Student: The target is an ArsR/SmtB family metalloregulator, a transcription factor from the Agrobacterium tumefaciens complex. Its site spans helices and adjoining loops, and the binder is a nanobody, numbered sequentially.

Target: MQSCKISNYDDAARFLFVLANSKRLTMLRLLLSTEIQVGELANMTDLSPSATSQHLALMRTSGLVKTRREAQTVYYSCDSVAIERFLEMLHKLPLSVEPDPEC

Starting nanobody: QVQLQESGGGLVQAGGSLRLSCAASERTFYILVIGWFRQGPGKEREFAAAIFEDTGKTYYADSVKGRFTISRDNDKNTVYLQMNSLKPDDTAVYYCAAAVKLRGGDYYRPENYAYWGQGTQVTVSS

Predicted structure:
């Protein structure tokens, strides 16, 4: 039934709220493809470790990222099909386009 | 799907420089990282340098840090490896490769790379 996709606008709004940040979108794109600890993710996104942890906490509380602990290190990842499909859709949307010689 | 083509290899004197190019047939959303690997005579294929597509961050093997620079030209779907201060030990076939996913975050492991070029020979004479 199609109702599950439409009938949950409160959940959809919460989902979109978490995604409405360029750093969080970048983090999710990376985390779909590889596990990363906080320090390296901070370095890759040009944020402080504390700012990175705040973004990760929001995304973890929202169920978009998960953690795996190995000794004293916490690794983050994302295995959400919803996030993967959302980012694929964003890539295809004509929101803002740099020159891209299609070939 | 993605095809990679290396160029720029050749013979060079120790202390010299070469610039390798890796041209991709297309740029896709799914490519996470482009890397350069090398295989010297009688050796295993080893990591040299990598660049992450989304962030532009670069990583280098300790053996090449300060001498090699990986970069990219967004307009031409091309990644470059500038190799300076070349040594005889740098003699190898150089491969560019692309990964969609990295198991364990290991950009330095050849096993994580799904697409490979055919390789270009670099020979550094003493």
């Amino acid at each position: 039934m199609q109702s599950c996709k439409i009938s949950n606008y409160d959940d959809a709004a919460r989902f979109l709220f978490v995604l409405a940040n360029s750093k969080r979108l970048t983090m999710l794109r990376l985390l779909l493809s590889t596990e990363i600890q906080v320090g390296e993710l901070a370095n890759m996104t040009d944020l402080s470790p504390s700012a990175t942890s705040q973004h990760l906490a929001l995304m973890r509380t929202s169920g978009l990222v998960k953690t795996r602990r190995e000794a004293q290190t916490v690794y983050y990842s994302c295995d959400s099909v919803a996030i993967e499909r959302f980012l694929e859709m964003l890539h295809k949307l004509p929101l803002s386009v740099e020159p891209d010689p299609e070939c | 799907q993605v095809q990679l083509q290396e160029s720029g290899g050749g013979l060079v004197q120790a202390g010299g420089s070469l610039r390798l190019s890796c041209a991709a047939s297309e740029r896709t959303f799914y490519i996470l990282v482009i890397g350069w690997f090398r295989q010297g005579p009688g050796k295993e294929r080893e990591f040299a340098a990598a660049i992450f597509e989304d962030t532009g961050k670069t990583y280098y093997a300790d053996s090449v840090k300060g001498r090699f620079t990986i970069s990219r030209d967004n307009d031409k779907n091309t990644v470059y490896l500038q190799m300076n201060s070349l040594k005889p030990d740098d003699t190898a076939v150089y491969y560019c490769a692309a990964a969609v996913k990295l198991r364990g975050g290991d950009y330095y492991r050849p096993e994580n790379y799904a697409y490979w070029g055919q390789g270009t020979q670099v020979t550094v004479s003493s």

Tutor: All structures and binding effects here are computed guesses, not measurements. Each trial edits the parent, meaning the best design so far.

Student: Imagine the parent with only K57I, in CDR2. How does its affinity compare?

Tutor: Predicted affinity is lower. K57 forms a salt bridge with target D46, hydrogen-bonds to N43's backbone and rests against M44. Isoleucine cannot supply those polar bonds, and the variant's placement is uncertain.

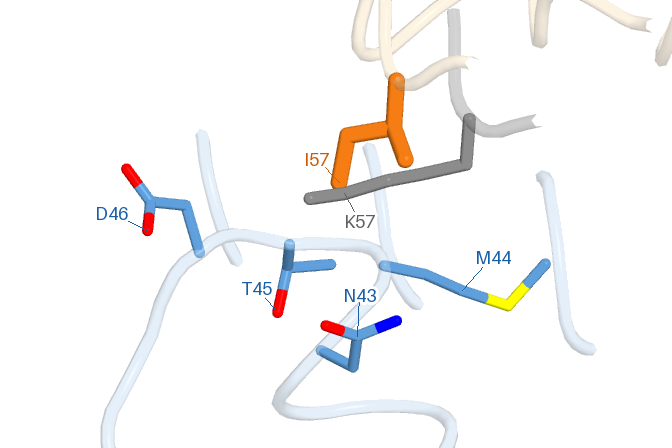
K57I near target N43, M44 and D46, with the old side chain gray, the new one orange and target residues blue. Each close-up shows one of several predicted models, with close polar atoms joined by dashes; the text follows the consensus of the predictions, so the two can differ.

Student: Do K101I and L102Y, in CDR3, keep, gain or lose binding?

Tutor: They are likely to lose binding. K101 lies against target S33, while L102's backbone bonds to S33 and T34. New shapes might disturb that close approach, but no reliable pose emerges.

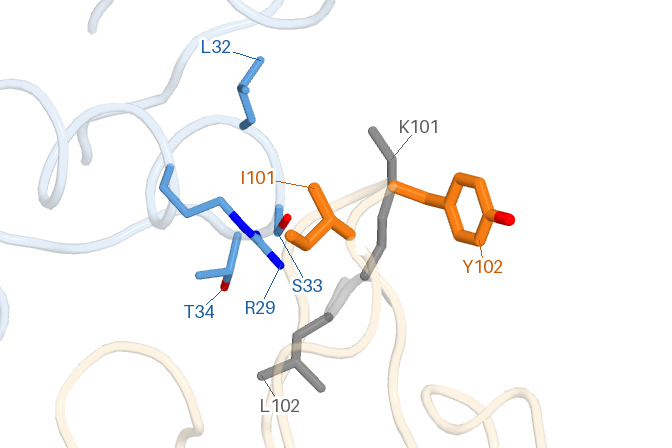
K101I and L102Y, overlaid on the parent's pose, near target S33 and T34.

Student: Describe the effect of F29E in CDR1, with V100R and L102V in CDR3.

Tutor: Predicted affinity falls. Binder F29 nestles among target R29, L87, E88 and H91, and V100 grazes S33. Swapping that ring for an acid near E88 seems unfavorable, though the edits are confounded and the pose doubtful.

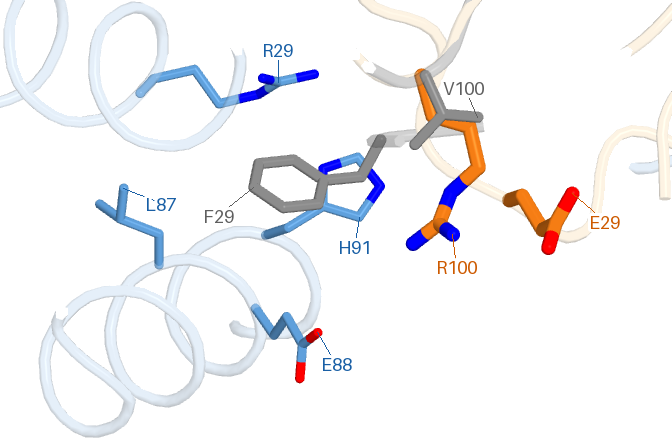
F29E and V100R, overlaid on the parent's pose, near target R29, L87, E88 and H91.

Student: Is binding better or worse after F29L and, in CDR2, D54G?

Tutor: Worse, the prediction says, with no dependable pose. Leucine offers less surface than phenylalanine, and glycine removes D54's salt bridge to target R29. Either could matter.

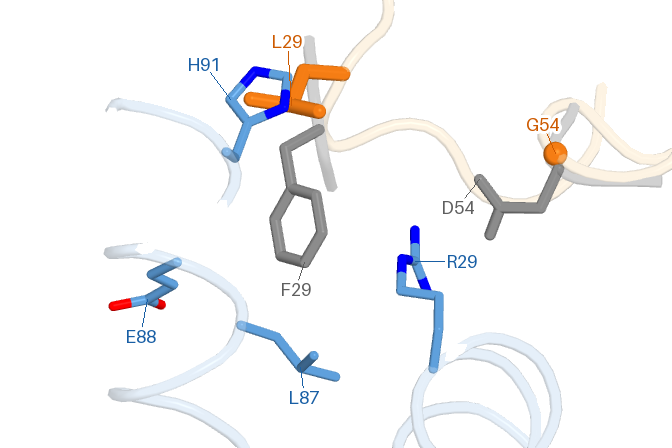
F29L and D54G, overlaid on the parent's pose, near target R29, L87, E88 and H91.

Student: How does Y30K, in CDR1, compare?

Tutor: Predicted affinity is comparable, so the parent stays. Y30 touches and hydrogen-bonds to target E88. Lysine might substitute a charge attraction, but its position is unresolved.

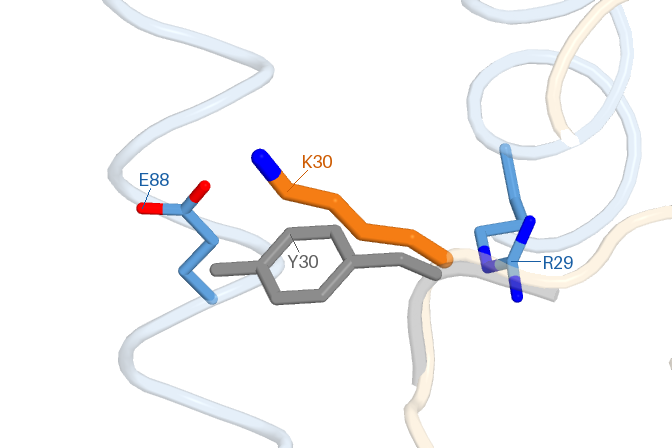
Y30K near target R29 and E88.

Student: What is expected from F29K, D54R and K101Q?

Tutor: They are likely to lose binding. The F29 ring goes, the side chain against target S33 changes, and a positive charge replaces the acid beside target R29. Repulsion is plausible, but the docking is uncertain and no edit is isolated.

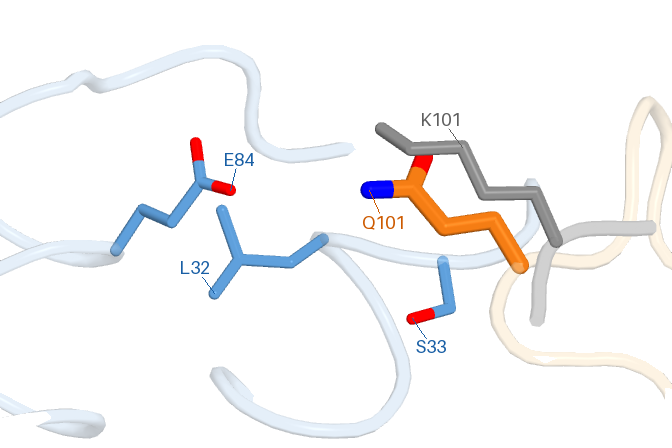
K101Q, overlaid on the parent's pose, near target L32, S33 and E84.

Student: What happens with L32Y in CDR1 and L102H?

Tutor: Predicted affinity falls. Both leucines meet target S33 and T34, L32 by close contact and L102 through its backbone. Rings may fit poorly there, though no trustworthy pose confirms it.

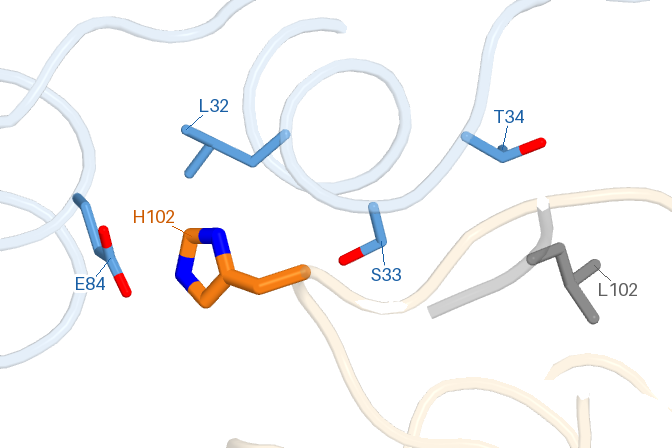
L102H, overlaid on the parent's pose, near target S33 and T34.

Student: Better or worse after G105N, in CDR3?

Tutor: Better, by prediction, and it becomes the parent. Glycine offers only a backbone bond to target T34. Asparagine keeps it, leans on T34 and E40, and hydrogen-bonds to E40, while binder Y59 loses its own E40 bond. The side chain probably fills unused space.

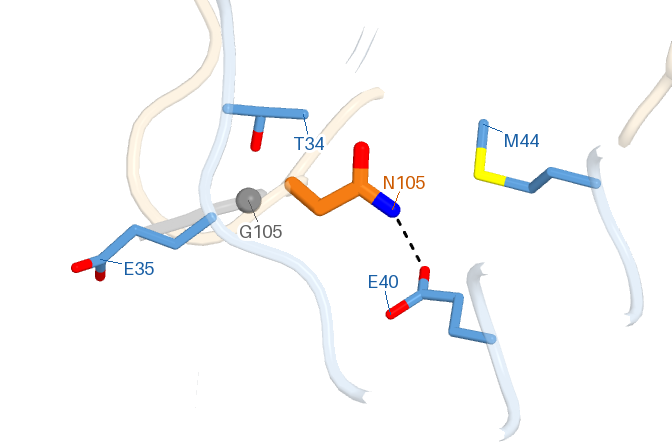
G105N near target T34, E40 and M44.

Student: How does Y59N, in CDR2, compare?

Tutor: Predicted affinity is lower. Y59 brushes target N43 and M44, whereas asparagine makes no lasting contact. Binder T55 gains contact with target L30, but N105 stops nestling against T34, so tyrosine may support its neighbors.

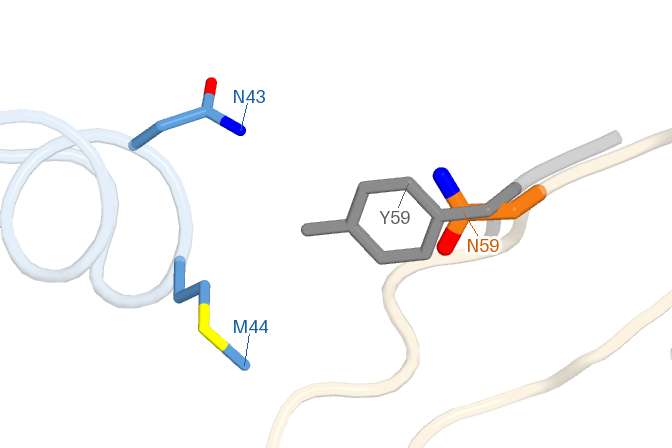
Y59N near target N43 and M44.

Student: Does I31L, in CDR1, keep, gain or lose binding?

Tutor: It is likely to lose a great deal, and its pose is unreliable. I31 bonds to target R29 only through its backbone, so contacts don't explain this. Its branching may help shape the loop.

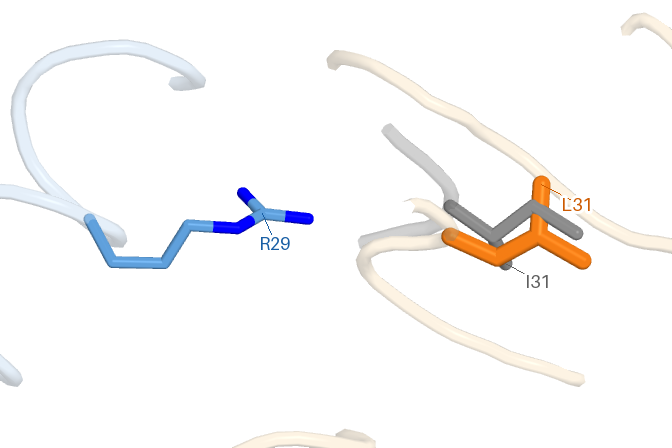
I31L near target R29.

Student: Describe F52E and Y59E, in CDR2, with V100S.

Tutor: Predicted affinity falls sharply, with no clear pose. F52 rests on target M44, while Y59 and V100 make only glancing contact. Acids probably suit methionine and nearby E40 poorly, but the blame cannot be divided.

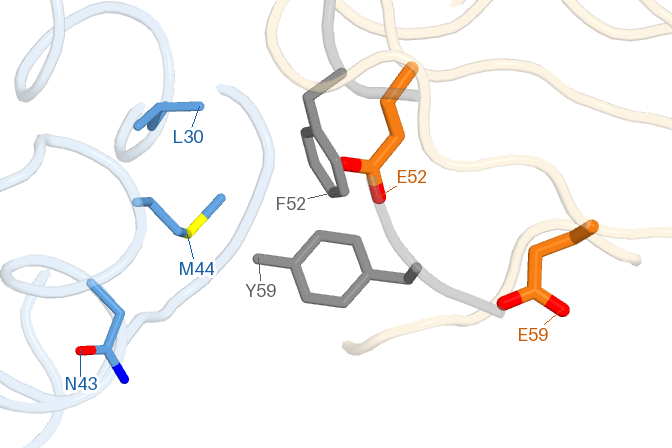
F52E and Y59E near target L30, N43 and M44.

Student: Better or worse after K57M?

Tutor: Much worse, apparently, and the modelled placement is uncertain. Methionine has lysine's reach but cannot bond as it does to target D46 and N43. Together with K57I, this suggests the charged tip matters.

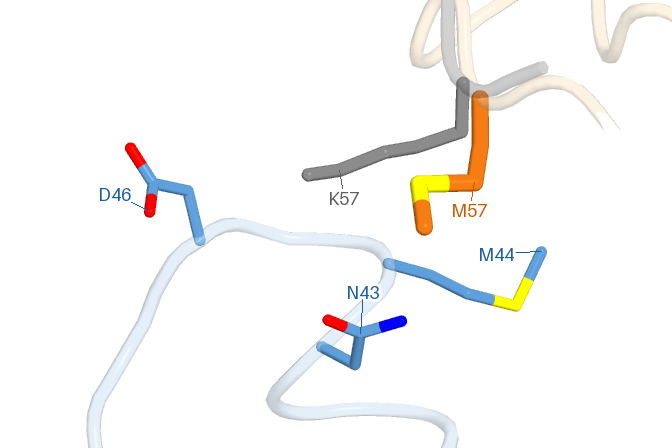
K57M near target N43, M44 and D46.

Student: How does N105F compare?

Tutor: Predicted affinity is higher, making this the parent. Phenylalanine keeps the backbone bond and contact with target T34 and E40, and extends to I36 and M44. Y59 takes back the E40 hydrogen bond, and T55 meets M44. Covering that hydrophobic patch probably explains the gain.

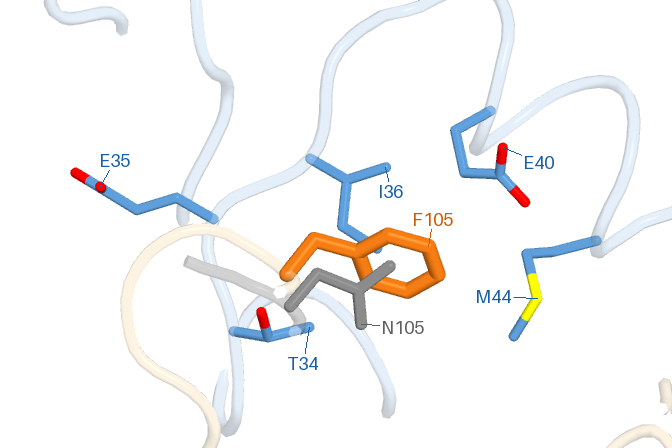
N105F near target T34, I36, E40 and M44.

Student: What is expected from A114D, in CDR3?

Tutor: It is likely to keep binding, and the parent stays. Neither residue steadily touches the target. L102's bond and F105's side-chain contact with target T34 drop out, without evident cost.

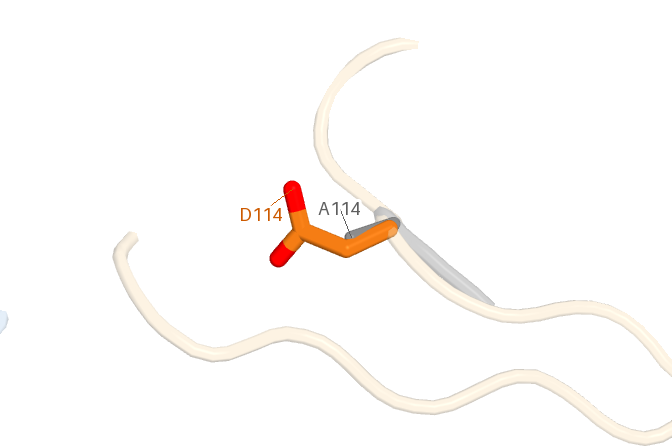
A114D, with no target residue close enough to draw.

Student: Describe V100R with F105G.

Tutor: Predicted affinity falls steeply, leaving the pose in doubt. Glycine gives up the ring covering target I36 and M44, a likely cost, though arginine near S33 may contribute.

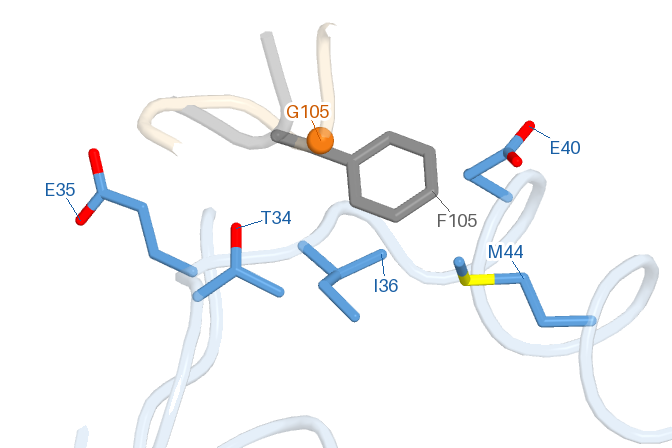
F105G near target T34, I36, E40 and M44.

Student: Better or worse after Y30R, D54V and V100E?

Tutor: Better, in the prediction, and all three are carried forward. R30 replaces tyrosine's hydrogen bond to target E88 with a salt bridge, and its backbone bonds to R29. V54 gives up the R29 salt bridge but lies against R29 and L30. Position 100 goes from grazing target S33 to bonding with it through the backbone. No edit earns the credit alone.

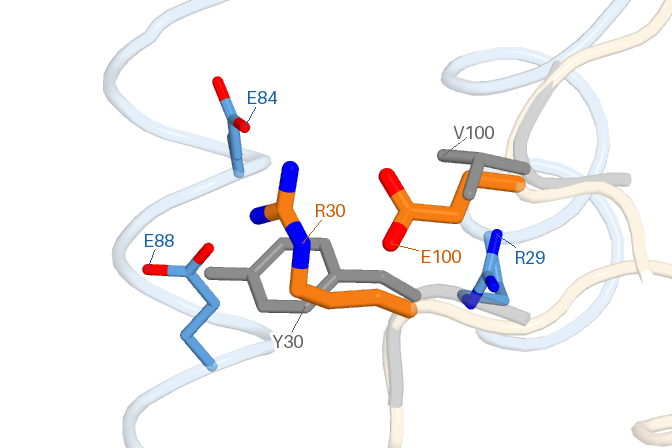
Y30R and V100E near target R29, E84 and E88.

Student: How does R27S, in CDR1, compare?

Tutor: Predicted affinity is roughly unchanged, so R27 stays. Arginine has no stable contact and serine only skims target H91, suggesting a peripheral position. Y59 also stops leaning on target E40.

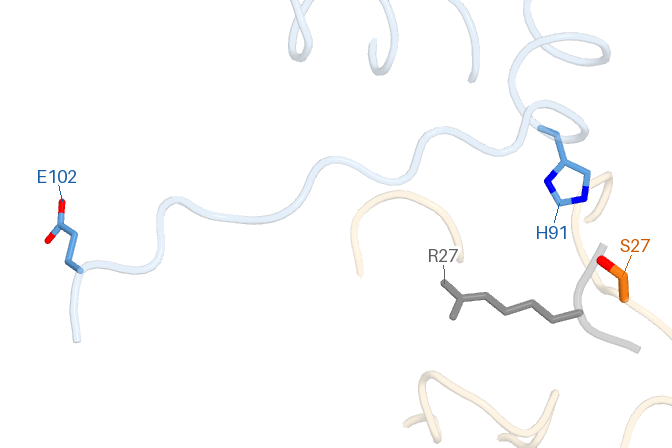
R27S near target H91 and E102.

Student: Do T55A and Y59K, in CDR2, keep, gain or lose binding?

Tutor: They are likely to gain binding, and this becomes the parent. T55 sits against target L30 and M44, whereas alanine just brushes T26 and M44. Position 59 trades its bond to target E40 for one to N43, and binder L32 leaves T34. Lysine may suit the nearby acids, but the contacts don't clearly explain the gain.

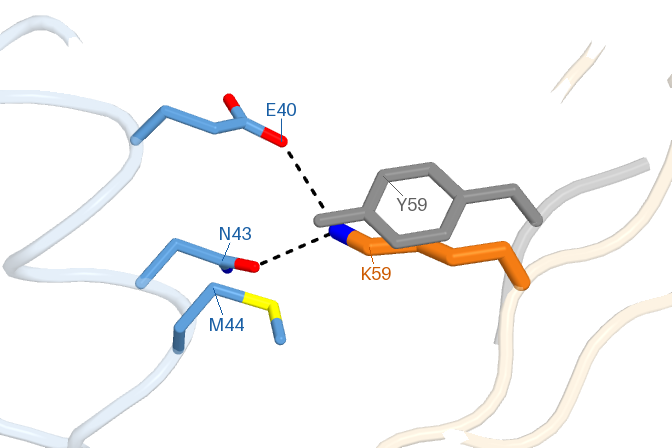
Y59K near target E40, N43 and M44.

Student: Describe R27H, L102S and F105N.

Tutor: Predicted affinity falls greatly, without a credible pose. R27 now skims target H91, and L102 holds S33 and T34 through its backbone. Asparagine already trails phenylalanine at 105, so losing coverage of I36 and M44 probably contributes.

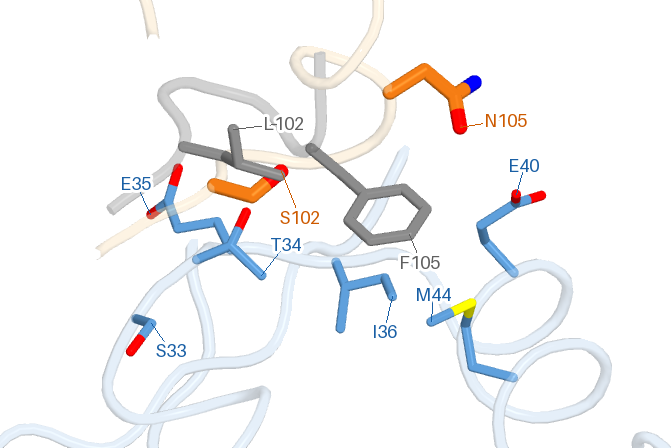
L102S and F105N, overlaid on the parent's pose, near target S33, T34, I36 and M44.

Student: Which design comes out best?

Tutor: The one carrying Y30R, D54V, T55A, Y59K, V100E and G105F. It is predicted to bind far better than the start, with a confidently modelled interface in which R30 now pairs with target E84.

Final nanobody: QVQLQESGGGLVQAGGSLRLSCAASERTFRILVIGWFRQGPGKEREFAAAIFEVAGKTKYADSVKGRFTISRDNDKNTVYLQMNSLKPDDTAVYYCAAAEKLRGFDYYRPENYAYWGQGTQVTVSS

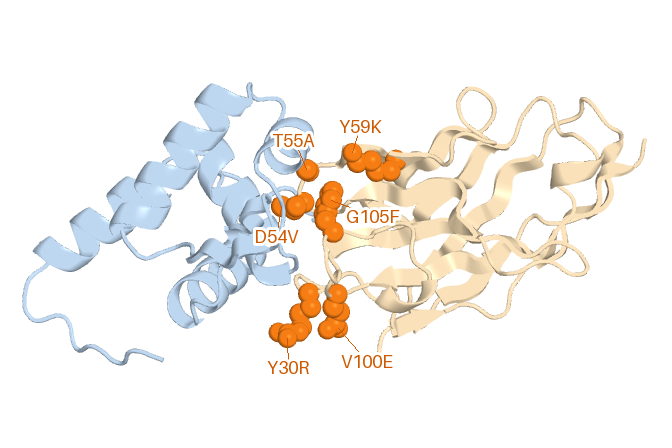
The final complex, with the target pale blue, the binder pale orange and side chains that differ from the start as orange spheres.

Student: So what does this target want from a binder?

Tutor: The predictions most clearly favor an aromatic ring at binder 105, over target I36 and M44, lysine at 57, facing D46 and N43, and isoleucine at 31. They also favor keeping F29 against target L87 and H91, F52 against M44, and L102 with its backbone along S33 and T34, though these change only in combinations. Likewise supported only in groups are arginine at 30 near target E84 and E88, valine at 54 against R29, alanine at 55, lysine at 59 by N43 and glutamate at 100 by S33. They argue against hydrophobic replacements at 57, a smaller side chain at 105, asparagine at 59 and even the conservative I31L.